Interviewer: The target is bacterial large ribosomal subunit protein bL21: MYAVIESGGKQHRVVEGETLKLEKIDVPTGGSIEFDRVLLIGGDSVKIGTPLVAGGKVTAEVVAHGRHGKIKIVKFNRRKHYRRETGHRQWYTEVKITGITA

The starting nanobody is: QVQLQESGGGSVQAGGSLRLSCVASGSTFSIYTMDWYRQAPGKQRELVAGIRSDGTRYYGDFVKGRFTISRDNAKNTVYLQMDSLKPEDTAVYYCAADLYYSRDYGRDYWGHGTQVTVSS

A model of the two together, with the target as the first chain:
């Protein structure tokens, strides 16, 4: 069984047990995440959303936080609009899909 | 600017339930990530639950399915349904608002807190 979910403006095709990297969520390891925007659930039969699958939910557990490679952001100084720590933009949250519900 | 008002705290026996509410002022409520934090005496403040503007919900590791966060953008309100309460859930619970899933330095909005007490 797999699902297509929408989170952070992106679509992700996921299966139970798979890990997925998301934009950082300030949740400690062992915390849980629920995705309500399920576009499709597939497997032995297919449920297609219009645009969302009714009752569809994907659950996940936070397994780690990590960093992408550092990127130099010079224009932060120019704007005086300090919208983030540089590390904040480089961080991701890795989650393990724990369930797909129709 | 956002102002937050918590309500629904109180005393309950272990195994009981409470529903916290947090009303936000501001026409842009729907774009904020709304969080609940808690702090017990002598402990650090810790995340309980949060809900993004896209409906993605997340919970701290101690919640273990006992709490449910939800939001009603028409009423500018976020809720925390707390079931199967334990004495270790005793704390002051704070509502917080943040733009874009993560915090920007110096701009978090916080309520003043509501006390939850769970007796054994």
């Amino acid at each position: 069984m797999y699902a297509v979910i929408e989170s952070g403006g992106k679509q992700h095709r996921v299966v139970e047990g798979e890990t997925l990297k998301l934009e950082k969520i300030d949740v400690p390891t062992g915390g849980s995440i629920e995705f309500d925007r399920v576009l499709l659930i597939g497997g032995d039969s297919v449920k297609i959303g219009t645009p969302l699958v009714a009752g569809g939910k994907v659950t996940a557990e936070v397994v780690a936080h990590g960093r992408h490679g550092k990127i130099k952001i010079v224009k932060f100084n120019r704007r005086k609009h300090y919208r983030r720590e540089t590390g904040h933009r480089q961080w991701y949250t890795e989650v393990k899909i724990t369930g797909i519900t129709a | 600017q956002v102002q937050l008002q918590e309500s629904g705290g109180g005393s309950v026996q272990a195994g009981g339930s409470l529903r916290l509410s947090c009303v936000a002022s501001g026409s842009t409520f729907s774009i904020y990530t709304m969080d609940w934090y808690r702090q017990a005496p002598g402990k650090q403040r810790e995340l309980v639950a949060g809900i993004r503007s896209d409906g993605t919900r997340y919970y701290g590791d101690f919640v273990k399915g006992r709490f449910t966060i939800s939001r009603d953008n028409a009423k500018n309100t976020v809720y925390l349904q707390m079931d199967s309460l334990k004495p270790e859930d005793t704390a002051v619970y704070y509502c917080a608002a943040d733009l874009y899933y993560s915090r920007d330095y110096g701009r978090d909005y916080w309520g003043h807190g509501t006390q939850v007490t769970v007796s054994s």

Designer: Every structure and outcome here is a computed prediction, and none reflects a measured affinity.

Interviewer: What happens with arginine 57 to leucine, numbering sequentially along the nanobody?

Designer: The modelled interface deteriorates sharply, leaving no reliable pose. In CDR2, Arg57 makes a backbone-to-backbone hydrogen bond with target Glu34 and salt bridges with target Glu34 and Asp36. Leucine has the same backbone but no charge, so losing the salt bridges is the likely cause.

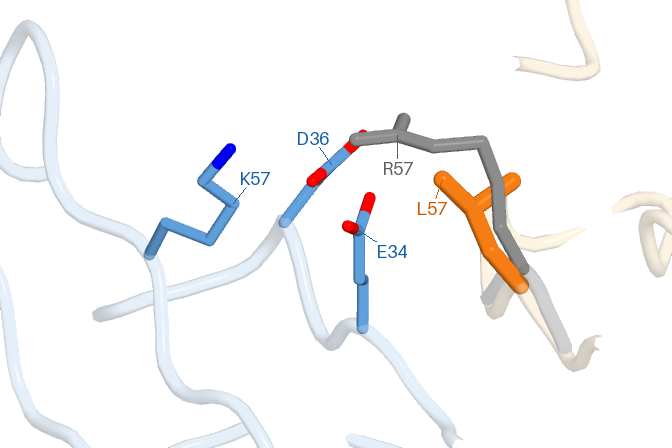
Arginine 57 to leucine, overlaid on the earlier pose near target Glu34, Asp36 and Lys57, with the old side chain gray, the new orange and target residues blue. Only one of the repeated predictions is pictured each time, with dashes for its possible hydrogen bonds; some don't hold up in repeat predictions, and the text doesn't count them.

Interviewer: And glycine 55 to serine?

Designer: The modelled interface improves, making this the baseline. Either residue only grazes target Glu34 and Asp36, so contacts don't explain the gain. Serine may restrain CDR2 more than flexible glycine does.

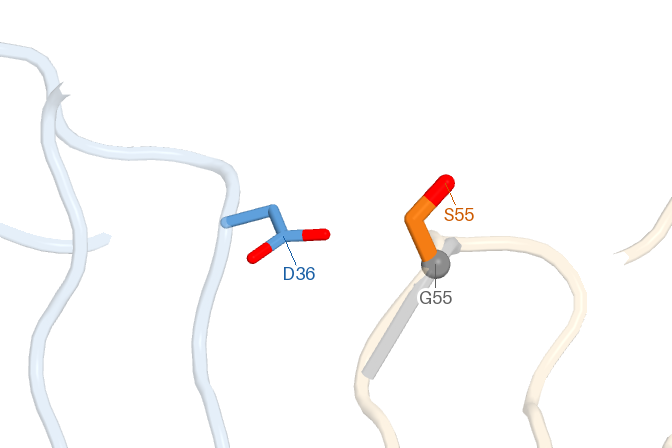
Glycine 55 to serine, beside target Asp36.

Interviewer: What about leucine 99 to arginine, in CDR3?

Designer: It improves the modelled interface and is carried forward. Neither side chain has a lasting target contact, so the reason is unclear.

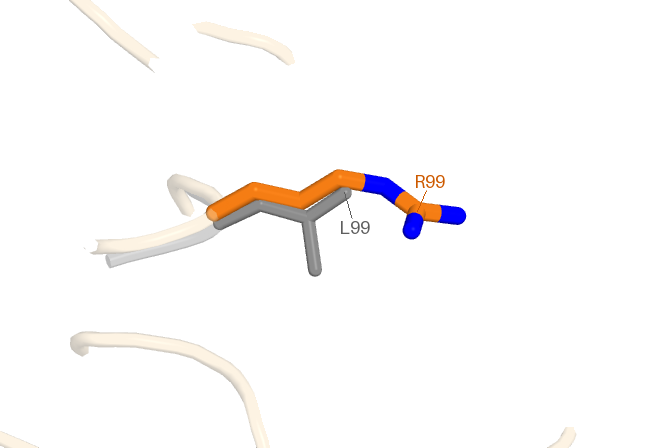
Leucine 99 to arginine, with no target residue near enough to draw.

Interviewer: The next candidate pairs tyrosine 58 to lysine with arginine 107 to asparagine.

Designer: The deterioration is large, and the pose becomes uncertain. In the baseline, Tyr58 rests on target Ile25, Val27 and Ile33, while CDR3's Arg107 forms a salt bridge with target Asp26. Putting a charge on that hydrophobic patch could hurt, as could removing the bridge.

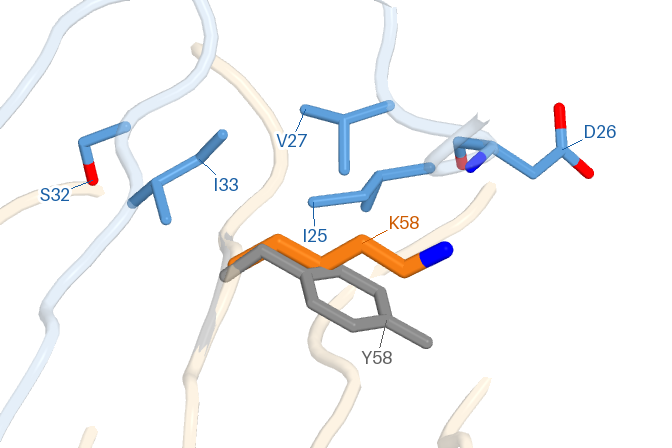
Tyrosine 58 to lysine, overlaid on the earlier pose near target Ile25, Val27 and Ile33.

Interviewer: How about serine 55 to valine, arginine 57 to asparagine and tyrosine 59 to glutamine?

Designer: The modelled interface deteriorates severely, with no dependable placement. Asparagine lacks Arg57's charge, and glutamine lacks the ring that Tyr59 lays against target Glu34, next to its backbone hydrogen bond with target Ser32. Any of the three edits could contribute.

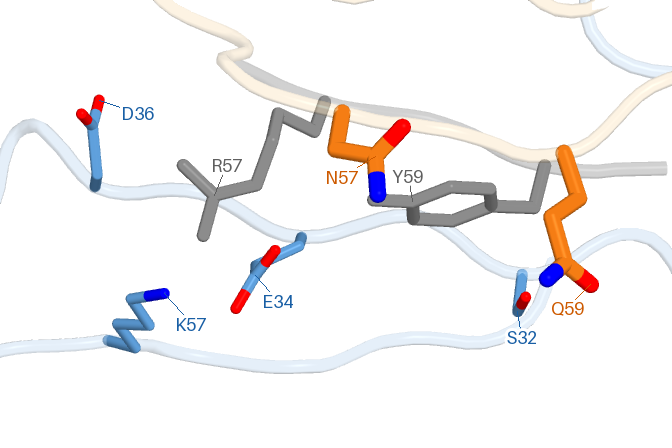
Tyrosine 59 to glutamine and arginine 57 to asparagine, near target Ser32, Glu34 and Asp36.

Interviewer: And tyrosine 58 to tryptophan with tyrosine 59 to methionine?

Designer: The modelled interface deteriorates, though a pose survives. Trp58 covers the same hydrophobic trio, and Met59 keeps the backbone bond but stops packing against target Glu34. The nanobody's Arg57 now leans on that glutamate, and its Arg52 trades packing on target Ile25 for a hydrogen bond to target Ser7. Either the larger ring at 58 or the missing ring at 59 may be responsible.

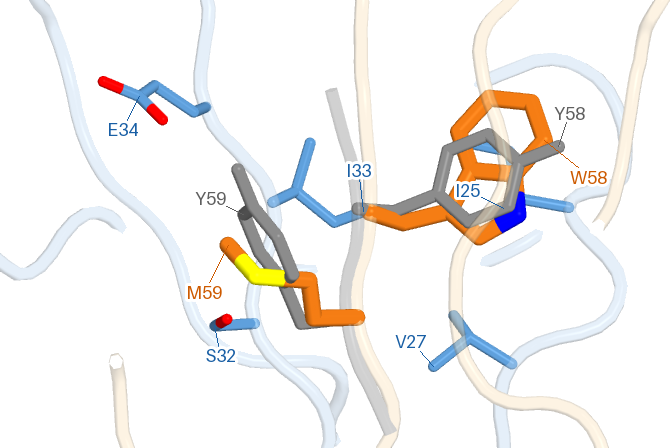
Tyrosine 58 to tryptophan and tyrosine 59 to methionine, near target Ile25, Val27, Ser32, Ile33 and Glu34.

Interviewer: What comes of tyrosine 58 to arginine, tyrosine 59 to leucine and tyrosine 101 to arginine?

Designer: A large deterioration, without a credible pose. Tyr101 has no steady contact to lose, so I suspect the other edits, which bring charge to the hydrophobic patch and remove the ring beside target Glu34.

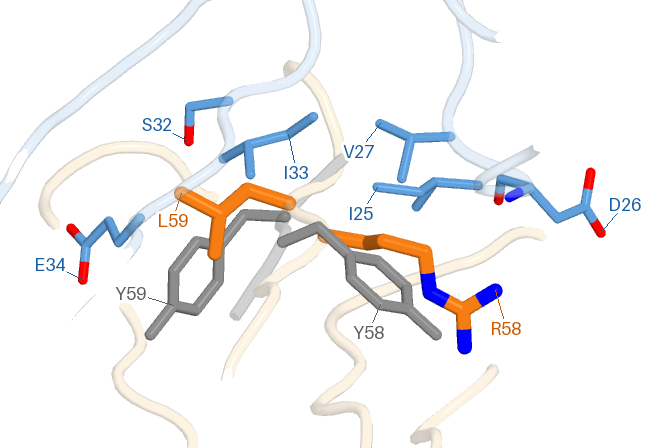
Tyrosine 58 to arginine and tyrosine 59 to leucine, overlaid on the earlier pose near target Ile25, Val27, Ile33 and Glu34.

Interviewer: Next come serine 55 to glycine, arginine 57 to isoleucine and tyrosine 101 to glutamate.

Designer: The modelled interface deteriorates steeply and cannot be placed with confidence. Isoleucine can't form Arg57's salt bridges, which may be explanation enough, although this candidate also undoes the helpful serine and adds an acid to CDR3.

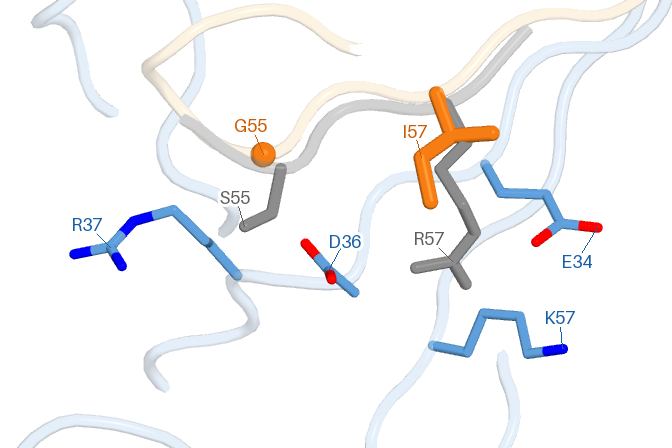
Arginine 57 to isoleucine and serine 55 to glycine, near target Glu34, Asp36 and Arg37.

Interviewer: What about arginine 52 to leucine, tyrosine 100 to arginine and tyrosine 101 to lysine?

Designer: Together they improve the modelled interface, and all three join the baseline. Arg52 packs against target Ile25, whereas Leu52 only brushes it. Positions 100 and 101 have no stable contacts before or after. The contacts offer no explanation, and no single edit can take credit.

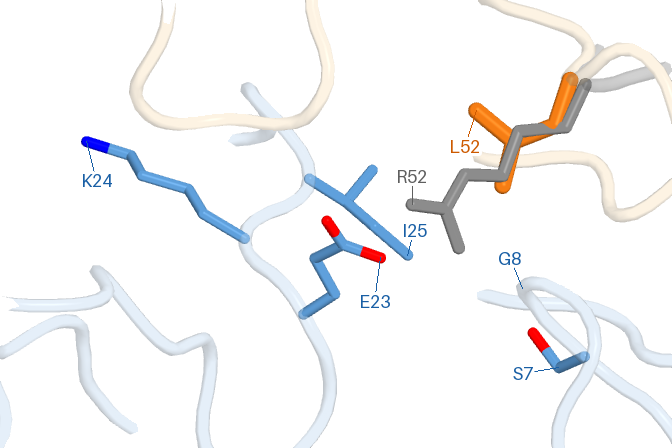
Arginine 52 to leucine, near target Ser7, Gly8 and Ile25.

Interviewer: And threonine 56 to tyrosine, lysine 101 to tyrosine and arginine 103 to asparagine?

Designer: The modelled interface deteriorates greatly, and no convincing pose emerges. Thr56 sits against target Phe35, where a bulky tyrosine may not fit. Lys101 has no steady contact and Arg103 just skims target Gln90 and Trp91, but their replacement could matter too.

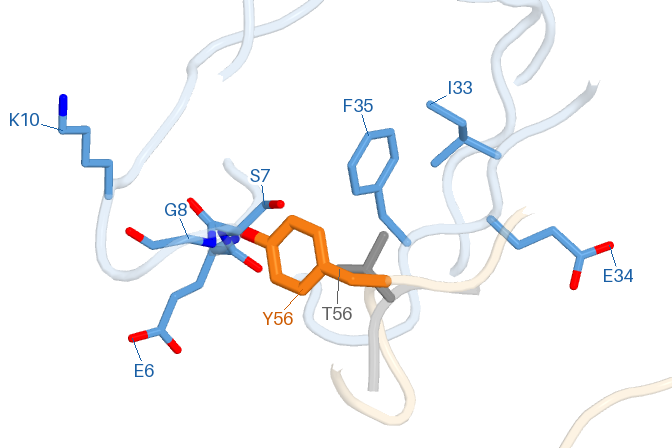
Threonine 56 to tyrosine, overlaid on the earlier pose near target Ser7, Gly8 and Phe35.

Interviewer: How does leucine 52 to histidine fare with arginine 103 to phenylalanine?

Designer: That pair makes the modelled interface deteriorate. Position 52 loses its faint contact with target Ile25, and position 103 those with target Gln90 and Trp91. Such marginal losses explain little.

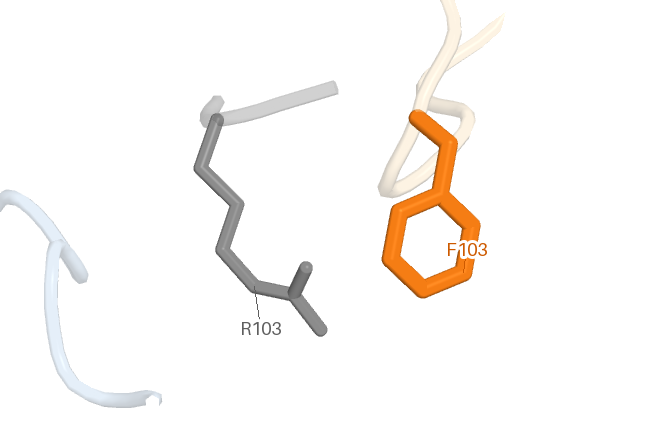
Arginine 103 to phenylalanine, with the old binder overlaid on the new pose and no target residue near enough to draw.

Interviewer: What does arginine 57 to glutamine do?

Designer: It brings a severe deterioration, with no trustworthy pose. Glutamine is polar and removes a like charge near the target's own Lys57, but it cannot form salt bridges with target Glu34 and Asp36. As with leucine, the missing positive charge seems decisive.

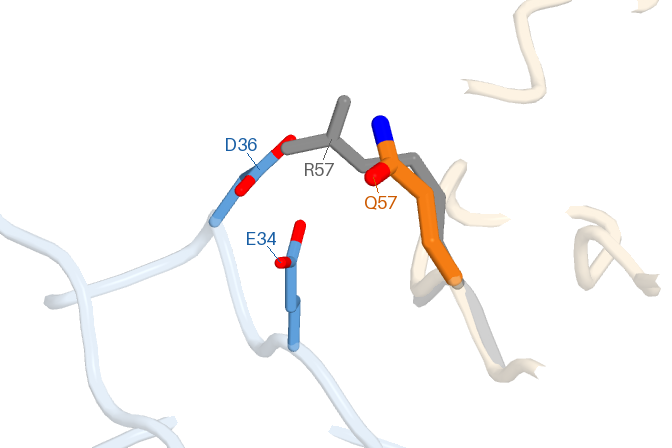
Arginine 57 to glutamine, overlaid on the earlier pose near target Glu34 and Asp36.

Interviewer: And tyrosine 58 to isoleucine with tyrosine 105 to arginine?

Designer: The modelled interface improves, so the baseline takes both. Ile58 still packs against target Val27 and Ile33 but no longer against Ile25, and framework Leu47 loses its contact with target Val27. Neither residue at 105 steadily touches the target, so the gain doesn't come with added contacts.

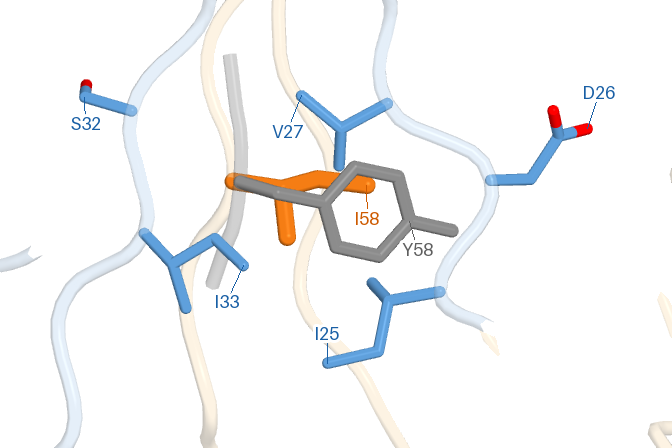
Tyrosine 58 to isoleucine, near target Ile25, Val27 and Ile33.

Interviewer: What about aspartate 54 to glutamate?

Designer: Here the modelled interface deteriorates. Both acids hydrogen-bond to the backbone of target Gly8, so the contacts don't say why. Perhaps the longer side chain makes that bond less comfortably.

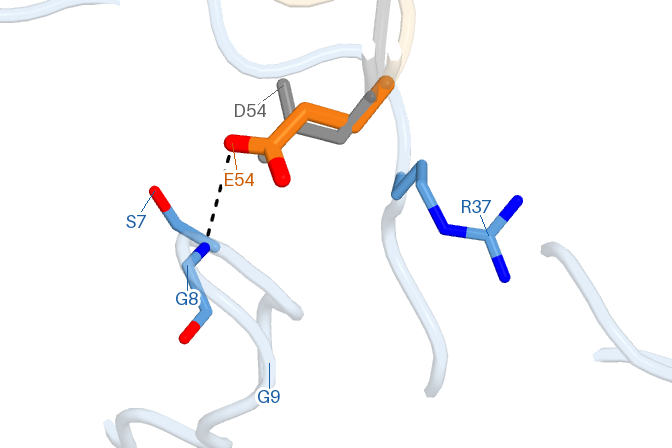
Aspartate 54 to glutamate, near target Gly8 and Arg37.

Interviewer: And aspartate 54 to serine?

Designer: The modelled interface deteriorates with serine too. The bond to target Gly8 disappears, leaving glancing contacts with target Asp36 and Arg37. Aspartate seems to combine suitable length and hydrogen bonding.

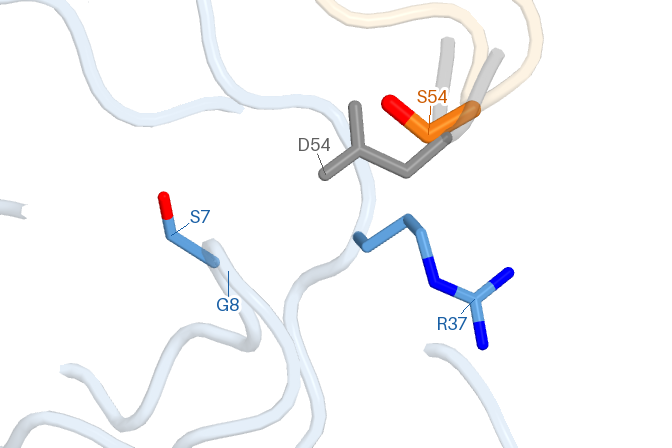
Aspartate 54 to serine, near target Ser7, Gly8 and Arg37.

Interviewer: What happens with isoleucine 58 to tyrosine?

Designer: The modelled interface is essentially unchanged, and the baseline keeps isoleucine. Tyrosine regains target Ile25, and the nanobody's Leu47 meets target Val27 again, without evident benefit. That suggests the earlier gain came mainly from Arg105.

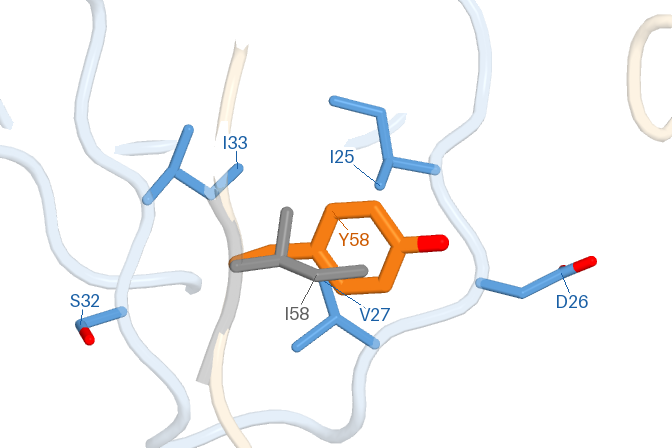
Isoleucine 58 to tyrosine, near target Ile25, Val27 and Ile33.

Interviewer: Which design is best overall?

Designer: The one carrying Leu52, Ser55, Ile58, Arg99, Arg100, Lys101 and Arg105. Its modelled interface is confidently placed and greatly improved over the start: QVQLQESGGGSVQAGGSLRLSCVASGSTFSIYTMDWYRQAPGKQRELVAGILSDSTRIYGDFVKGRFTISRDNAKNTVYLQMDSLKPEDTAVYYCAADRRKSRDRGRDYWGHGTQVTVSS

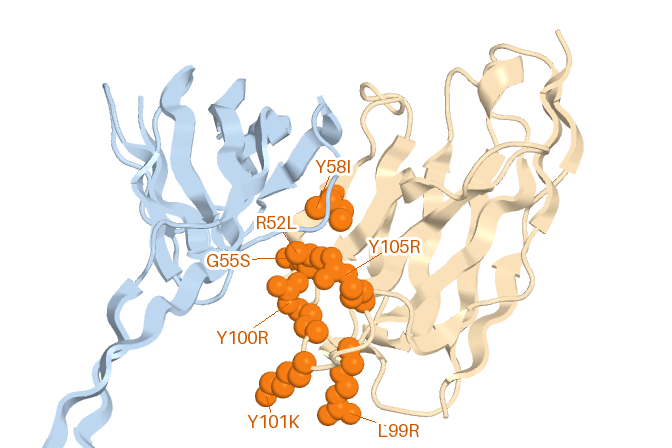
The final complex, with the target pale blue, the binder pale orange and side chains differing from the start as orange spheres.

Interviewer: So what does this target want from a binder?

Designer: The predictions favor a CDR2 lying along the target strand at Ser32 and Glu34, hydrogen-bonded through the backbone of nanobody residues 57 and 59. They favor arginine at 57 for target Glu34 and Asp36, isoleucine or tyrosine at 58 for target Val27 and Ile33, and aspartate at 54 for target Gly8, with serine over glycine at 55. The design also retains Thr56 against target Phe35, Tyr59 against target Glu34 and framework Asp61 against target Gly30. Extra positive residues in CDR3 accompany several gains, though no direct contact explains them.

The predictions argue most clearly against a neutral residue at 57, and against glutamate or serine at 54. Charge at 58, bulk at 56 and losing the ring at 59 also look unfavorable, but those appear only alongside other edits.